User: An arginine on a loop between helices marks this site on the bacterial protein Gll1643. How does this antibody Fv meet it?

Target: MKKKKSSILEAVHKTARGLYEAEAIDQLTMRKFDVLCLPPVPELAPEQIKSIRETARMSQAVFAATLNTSTSTIQKWEVGQKKPSGPALKLLHLVKDRGVEILA

Starting Fv: VH: QVQLQQWGAGLLKPSETLSLTCAVYGGSLSGAYWSWIRQPPGKGLEWIGEIFDIVNTRYNPSLKSRVTMSVDTSKNQFSLKVSSVTAADTAVYFCARGKTAESGMDVWGKGTTVTVSS VL: QSVLTQPPSASGTPGQRVSISCSGSSSNIGINAVWWYQQLPGTAPKLLIFADDKRPSGVPDRFSGSKSGTSASLAISGLRSEDEADYYCAAFDLSLNAIVFGTGTKVTVL

Predicted starting complex, target first:
């Protein structure tokens, strides 16, 4: 794992949680701090992307179709010539954590 | 070059648990597919299941409730258990290695004959 | 019901071409790679064709694979007595989440 939250955001989140536990802020306000302080989605190494695809038992072409992207994009991800973008990166994590069936 | 050596009990009574082991020589368990396949006398091949990259298991739906596969990384081995055997489980059992999702099973063990008495 | 269906037998004389069909579906052959295995009598299967039409090192070029739609074919050209064996197609089936083997074809050299 991974990119860390900034130290400022970690301090803000810890402080907000303490205030919530002390009943100084309400649940709606605590949810706003939870969202503000979300860590970035971790990057995936080329080997991890390949492992996600192999675990799904898919060729690069079938995996590309499943993710609604090109085979060339999958190939470039798996050799490190390209990094997945924000939405694609999140989708890869979702497949890794939940399985490819969630995309059907 | 990867080689597979397999062993286990060859004669079982109904309701016992079949247990087979496959040792991997000349390669690592990680990053590959490790499979079990069986063949009843005079019949075709039936895939039992696989482990990908040490932890990811997948089993034939017709056998899934009775099958467990595992890995012993310290011994570089993977294993098959089939519970509650009957005469229908009489077969030659093979272990096999696949390198990728598309490569197929390119290395096979020699087979272990398992007979379940009637 | 078998998922991948093959003829039970095929035969030829030395030097002839023999073809073996493998009939599947959109959940297996239609979307996924096809494998072919050769099983000589009393031995373990050996990978003959992978990724529809590719040969592993050491497999003679007289063995060839092809795929069209949901069906695949293995051809043996220049048939030799050592080709007498059982041949199985195989593929991953997405609906079953499993590898499926064909019913097998016994090739006899006359």
């Amino acid at each position: 794992m991974k990119k860390k939250k900034s130290s400022i955001l970690e301090a803000v989140h810890k402080t907000a949680r303490g205030l919530y536990e002390a009943e100084a802020i309400d649940q709606l306000t605590m949810r706003k701090f939870d969202v503000l302080c979300l860590p970035p989605v971790p990057e995936l190494a080329p080997e991890q992307i390949k492992s996600i695809r192999e675990t799904a038992r898919m060729s690069q072409a079938v995996f590309a179709a499943t993710l609604n992207t090109s085979t060339s994009t999958i190939q470039k991800w798996e050799v490190g010539q390209k990094k997945p973008s924000g939405p694609a990166l999140k989708l890869l994590h979702l497949v890794k954590d939940r399985g490819v069936e969630i995309l059907a | 070059q990867v080689q597979l050596q397999q062993w286990g009990a060859g004669l079982l009574k109904p309701s016992e648990t079949l247990s087979l082991t496959c040792a991997v020589y000349g390669g690592s368990l990680s990053g590959a597919y490790w499979s079990w396949i069986r063949q009843p006398p005079g019949k075709g091949l039936e895939w039992i299941g696989e482990i990908f990259d040490i932890v990811n298991t997948r089993y034939n739906p017709s056998l899934k409730s009775r099958v467990t596969m595992s890995v012993d990384t310290s011994k570089n081995q993977f294993s098959l258990k089939v519970s509650s055997v009957t005469a229908a489980d009489t077969a030659v059992y093979f272990c096999a290695r696949g390198k990728t999702a598309e490569s197929g099973m390119d290395v096979w063990g020699k087979g272990t004959t398992v007979t379940v008495s009637s | 019901q078998s998922v991948l269906t093959q003829p039970p037998s095929a035969s030829g004389t030395p030097g002839q071409r023999v073809s073996i069909s493998c009939s599947g579906s959109s959940s297996n052959i239609g979307i996924n790679a096809v494998w072919w295995y050769q099983q000589l009598p009393g031995t373990a299967p050996k990978l003959l064709i992978f990724a529809d039409d590719k040969r592993p090192s050491g497999v003679p070029d007289r063995f060839s694979g092809s795929k069209s739609g949901t069906s695949a074919s293995l051809a043996i050209s220049g048939l030799r007595s050592e080709d007498e064996a059982d041949y199985y197609c195989a593929a991953f089936d997405l609906s079953l989440n499993a590898i499926v083997f064909g019913t097998g074809t016994k090739v006899t050299v006359l």

Expert: The structures are all modeled, so read every effect on binding as a prediction. Numbering is sequential along each chain; H: and L: mark the heavy and light chains, and target residues have no prefix.

That arginine, Arg57, forms a salt bridge with H:Glu50 and lies against H:Tyr33, H:Ala101 and L:Phe92. On the neighboring helix, H:Tyr33 hydrogen-bonds to Glu54, and H:Arg58 to the Thr55 backbone.

User: What happens with H: phenylalanine 52 to asparagine, H: alanine 101 to glutamine and L: phenylalanine 92 to aspartate?

Expert: This variant is predicted to destabilize the complex, so the starting design remains the reference, the best so far. H:Phe52 originally covers Glu54 and Thr55, while the other two residues flank Arg57. Losing the aromatic packing may hurt, but the variant has no reliable pose to confirm it.

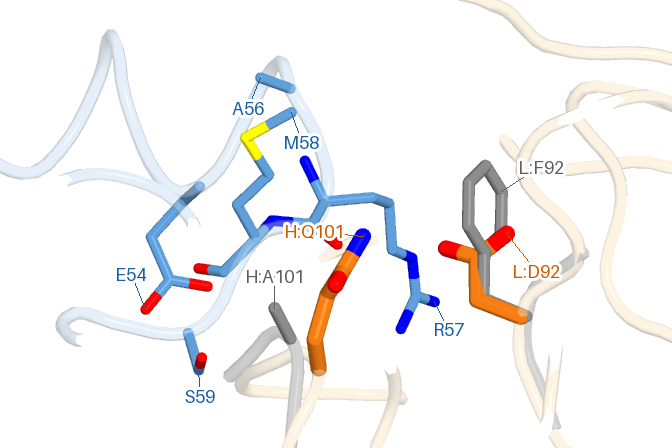
H:Gln101 and L:Asp92 overlaid on the reference pose near Glu54 and Arg57, with old side chains gray, new ones orange and target residues blue. Here and below, any dashes link polar atoms that lie close in one sampled model; the discussion ignores those that don't recur across predictions.

User: And H: alanine 101 to valine alone?

Expert: It is predicted to stabilize the complex greatly and becomes the reference. This CDR-H3 residue keeps its backbone hydrogen bond to Arg57 and extends its packing to Glu54 and Met58. Its hydrogen bond to Glu54 disappears, as does one from H:Tyr33, so the branched side chain's fuller fit seems to outweigh both.

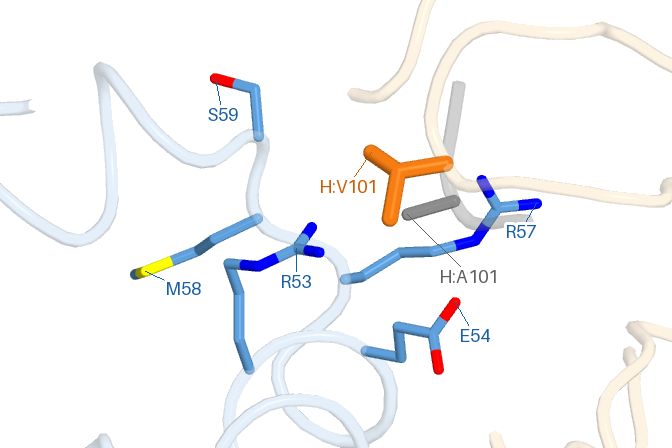
H: alanine 101 to valine beside Glu54, Arg57 and Met58.

User: What about H: aspartate 53 to threonine, H: glutamate 102 to tyrosine, L: asparagine 32 to proline and L: asparagine 97 to arginine?

Expert: Strong destabilization is predicted. In the reference, H:Glu102 rests against Ser59, and the others only graze Ser51, Val62 and Glu101. The variant cannot be placed with confidence, leaving the cause open.

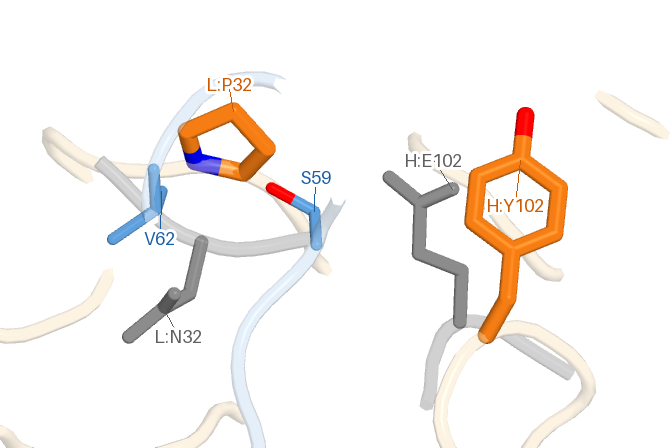
H:Tyr102 and L:Pro32 overlaid on the reference pose near Ser59 and Val62.

User: Suppose we combine H: phenylalanine 52 to tyrosine, H: isoleucine 54 to leucine, H: valine 101 to proline and L: phenylalanine 92 to serine?

Expert: The combination is predicted to stabilize the complex, and all four carry forward. H:Tyr52, in CDR-H2, keeps the ring's packing and adds a hydrogen bond to Glu54. H:Pro101 retains Glu54 and Arg57 but releases Met58, L:Ser92 gives up Arg57, and H:Leu54 has no lasting contact. Nearby, H:Asn56 gains a hydrogen bond to Ser51, and H:Arg58 shifts its packing from Arg57 to Thr55 and Ala56. A closer hold on the helix may explain the gain, though no replacement is isolated.

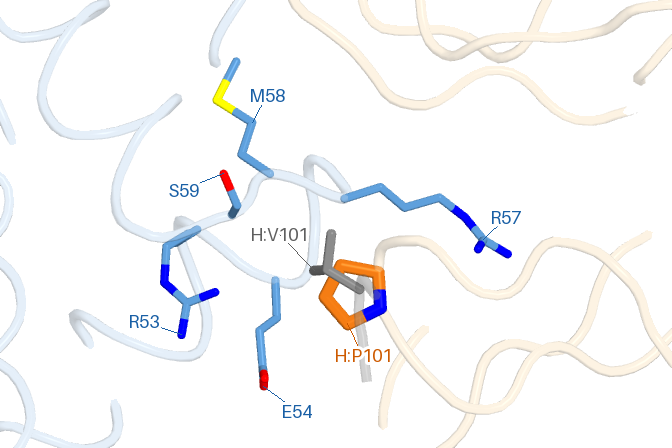
H: valine 101 to proline beside Glu54, Arg57 and Met58.

User: How about H: arginine 58 to tyrosine, L: leucine 94 to phenylalanine, L: serine 95 to threonine and L: asparagine 97 to tyrosine?

Expert: These are predicted to destabilize the complex severely. In the reference, H:Arg58 bonds to the Thr55 backbone, while in CDR-L3, L:Leu94 meets Thr66, Val100 and Ala104, and L:Asn97 hydrogen-bonds to Glu101. Bulky rings may fit poorly here, but no dependable pose emerges.

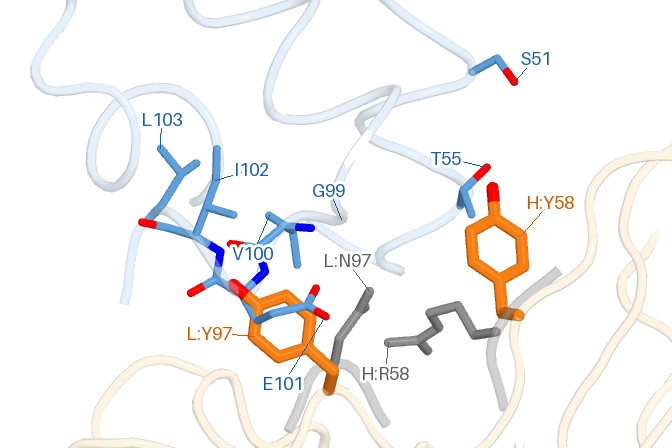
H:Tyr58 and L:Tyr97 overlaid on the reference pose near Thr55, Val100 and Glu101.

User: What does H: threonine 100 to serine do?

Expert: Predicted stability is essentially unchanged, and threonine stays. Both residues hydrogen-bond to Arg57 through their backbone, which may be why the methyl group matters little.

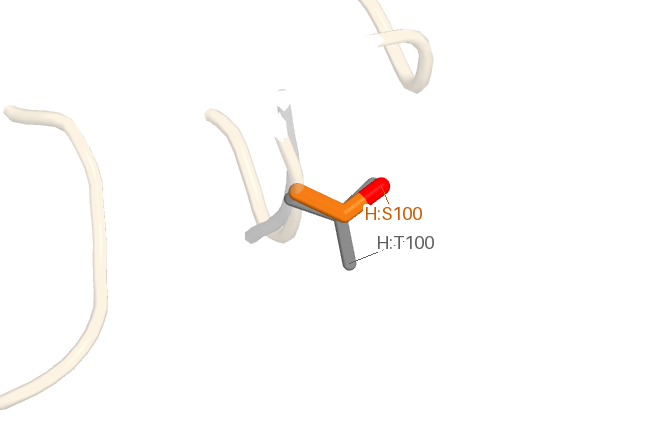
H: threonine 100 to serine, with no target residue near enough to draw.

User: And H: tyrosine 52 to valine, H: proline 101 to glutamine, H: glycine 104 to isoleucine and L: isoleucine 31 to methionine?

Expert: The prediction is a large destabilization, with no trustworthy pose. Valine cannot supply tyrosine's hydrogen bond to Glu54, and larger residues at H:101 and H:104 might crowd Arg57.

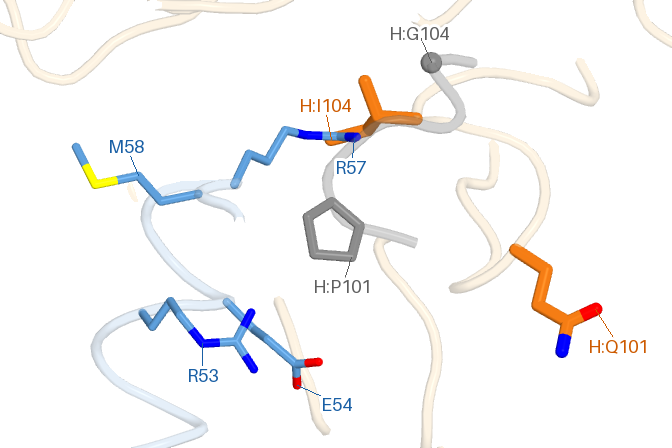
H:Gln101 and H:Ile104 overlaid on the reference pose near Glu54 and Arg57.

User: What of H: serine 35 to glutamine?

Expert: It is predicted to destabilize the complex sharply. Either residue at this CDR-H1 position merely brushes Arg57. However, the bonds from H:Asn56 to Ser51 and H:Arg58 to Thr55 vanish, while CDR-H3 gains contacts with Met58 and Ser59. The longer side chain may shift how the heavy chain sits.

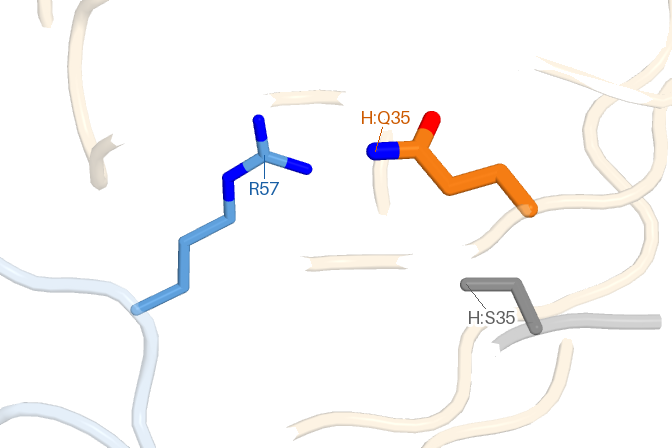
H: serine 35 to glutamine beside Arg57.

User: And L: asparagine 97 to leucine?

Expert: Leucine is predicted to destabilize the complex greatly. Asparagine lies against Val100 and Glu101 and hydrogen-bonds to the latter; leucine keeps only the Glu101 packing. A polar amide probably suits this acidic neighbor better. The heavy chain also loses its bonds to Ser51 and Thr55.

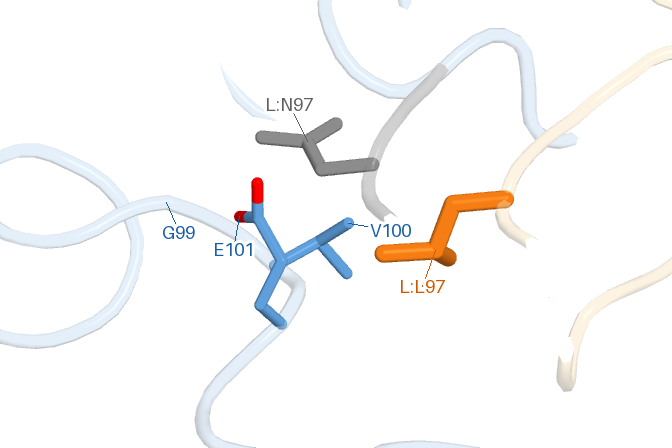
L: asparagine 97 to leucine beside Val100 and Glu101.

User: What follows from H: proline 101 to alanine, L: serine 95 to threonine and L: asparagine 97 to arginine?

Expert: Together they are predicted to destabilize the complex strongly. L:Arg97 gains a salt bridge with Glu101 and a bond to the Arg98 backbone, but leaves Val100. H:Ala101 loses Glu54 packing and the backbone bond to Arg57, while H:Tyr52 and H:Asn56 lose their hydrogen bonds. The new charge pair apparently cannot offset those losses.

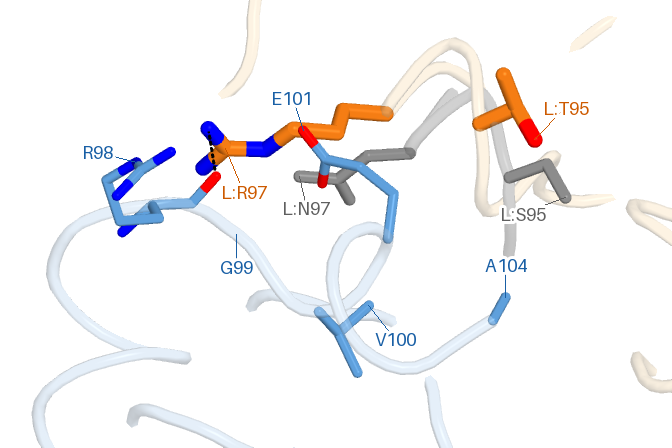
The replacements L:Arg97 and L:Thr95 near Arg98, Glu101 and Ala104.

User: How about H: serine 30 to lysine, H: glycine 31 to lysine and L: isoleucine 31 to leucine?

Expert: This variant is predicted to stabilize the complex and takes over as the reference. In CDR-L1, isoleucine only skims Val62, whereas leucine settles against both Val62 and Thr66. Its different branching may suit that helical surface. Neither lysine contacts the target steadily, but their contribution cannot be excluded.

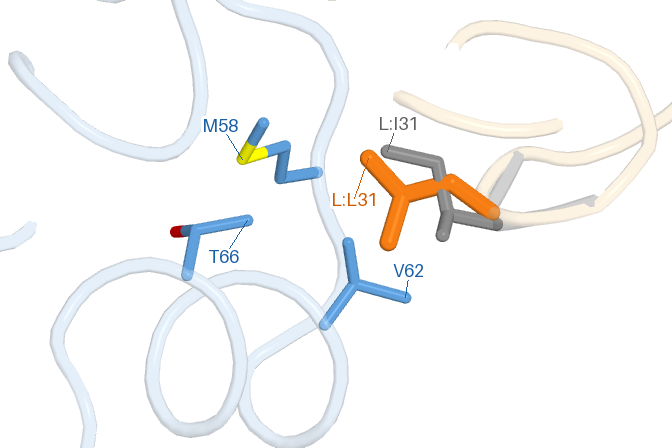
L: isoleucine 31 to leucine beside Met58, Val62 and Thr66.

User: What about H: tyrosine 33 to arginine, H: tyrosine 52 to phenylalanine, H: glycine 98 to glutamate and L: serine 95 to aspartate?

Expert: Severe destabilization is predicted, and the variant's placement is uncertain. Both tyrosines hydrogen-bond to Glu54 in the reference. Phenylalanine lacks the hydroxyl, and H:Arg33 would bring positive charge near Arg57; either could contribute.

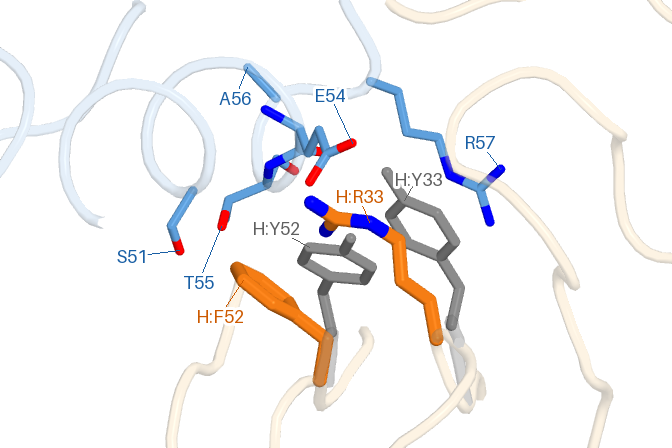
H:Arg33 and H:Phe52 overlaid on the reference pose near Glu54, Thr55 and Arg57.

User: And H: glutamate 50 to threonine?

Expert: This replacement alone is predicted to destabilize the complex greatly, leaving no convincing pose. Short, neutral threonine cannot reproduce the salt bridge with Arg57, which suggests that this charge pair anchors the interface.

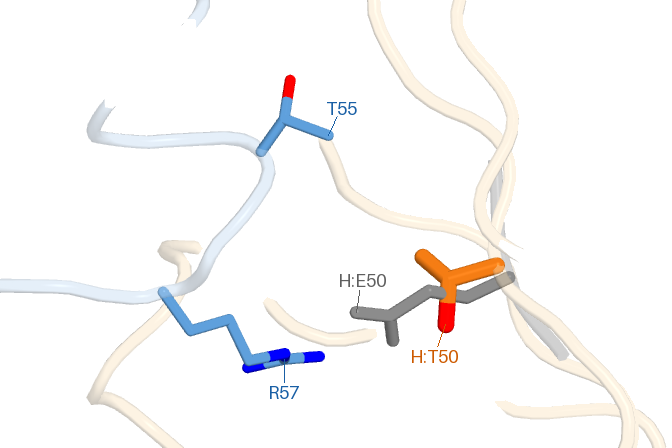
H: glutamate 50 to threonine overlaid on the reference pose near Thr55 and Arg57.

User: What happens with H: asparagine 56 to histidine, H: glycine 98 to aspartate, H: threonine 100 to glutamate and L: isoleucine 99 to glutamine?

Expert: The set is predicted to destabilize the complex. H:Asp98 adds a salt bridge to Arg57, and L:Gln99 preserves the packing there. But H:His56 loses the Ser51 bond, H:Arg58 lets go of Thr55 and Ala56, and H:Glu100 drops the backbone bond to Arg57 while approaching the like-charged Glu54. Those costs seem to prevail.

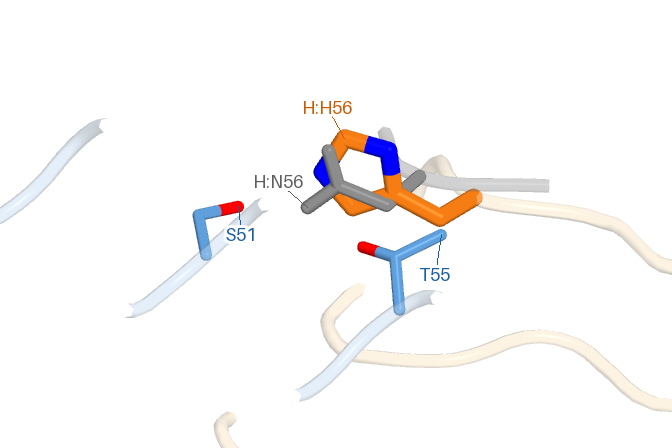
H: asparagine 56 to histidine beside Ser51 and Thr55.

User: And H: asparagine 56 to histidine with H: proline 101 to aspartate and L: asparagine 97 to leucine?

Expert: They are predicted to destabilize the complex heavily, without a reliable pose. Both asparagines supply hydrogen bonds in the reference, and L:Leu97 is already unfavorable alone. Aspartate might also repel Glu54, which proline rests against.

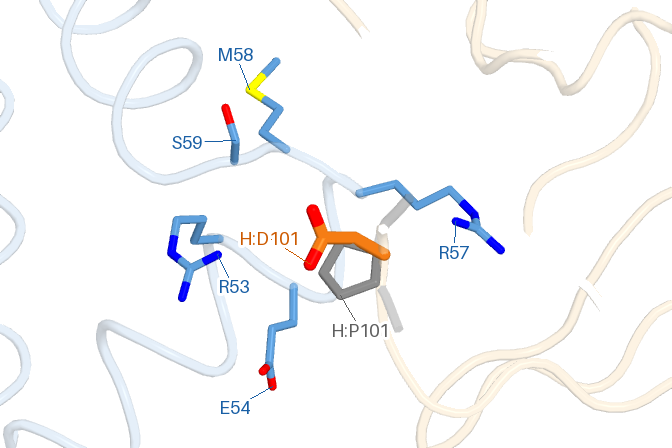
H: proline 101 to aspartate overlaid on the reference pose near Glu54 and Arg57.

User: What about H: asparagine 56 to aspartate, H: threonine 100 to serine and H: glycine 104 to serine?

Expert: A large destabilization is predicted, which the contacts do not explain. H:Asp56 keeps the Ser51 hydrogen bond and adds one to Thr55, while both serines meet Arg57 as their predecessors do.

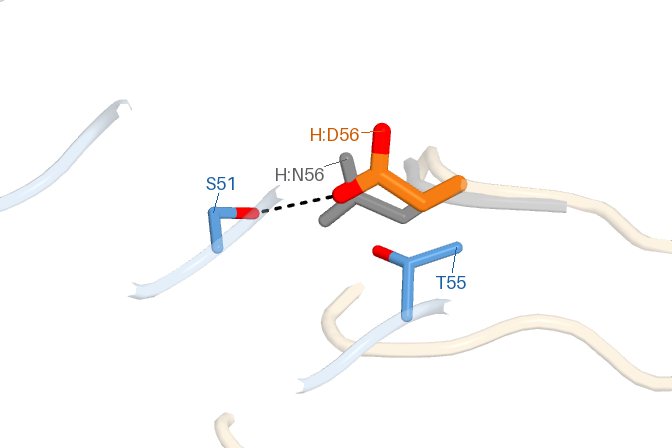
H: asparagine 56 to aspartate beside Ser51 and Thr55.

User: Which design comes out best overall?

Expert: The current reference, carrying H:Lys30, H:Lys31, H:Tyr52, H:Leu54, H:Pro101, L:Leu31 and L:Ser92. Its interface is modeled with confidence, and its complex is predicted to be far more stable than the starting one.

Final Fv: VH: QVQLQQWGAGLLKPSETLSLTCAVYGGSLKKAYWSWIRQPPGKGLEWIGEIYDLVNTRYNPSLKSRVTMSVDTSKNQFSLKVSSVTAADTAVYFCARGKTPESGMDVWGKGTTVTVSS VL: QSVLTQPPSASGTPGQRVSISCSGSSSNIGLNAVWWYQQLPGTAPKLLIFADDKRPSGVPDRFSGSKSGTSASLAISGLRSEDEADYYCAASDLSLNAIVFGTGTKVTVL

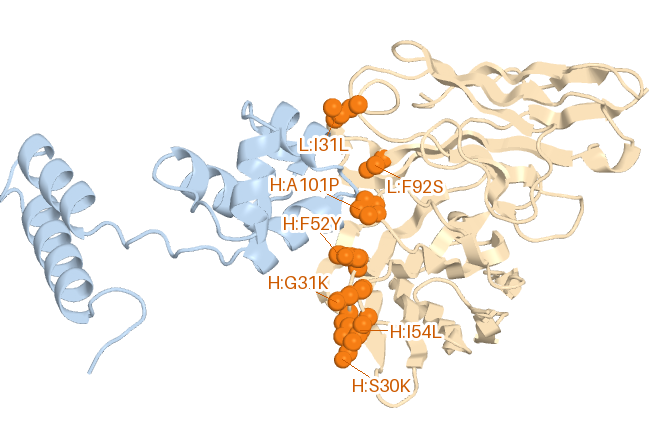
The final complex, with the target pale blue, the binder pale orange and side chains that differ from the start as orange spheres.

User: So what does this target want from a binder?

Expert: The predictions favor an acidic partner for Arg57 at H:50, with packing around that arginine from H:Tyr33, L:Trp35, L:Ile99 and a compact nonpolar residue, valine or proline, at H:101. Along the adjoining helix, they favor hydrogen bonds from H:Tyr33 and H:Tyr52 to Glu54, H:Asn56 to Ser51, and H:Arg58 to the Thr55 backbone. The preferred light chain offers leucine at L:31 for Val62 and Thr66, leucine at L:94 for Val100 and Ala104, and a small amide at L:97 for Glu101.

They disfavor removing the charge at H:50, enlarging H:35 to glutamine, or putting leucine at L:97. Extra salt bridges bring no predicted net gain in variants that also lose hydrogen bonds to the helix.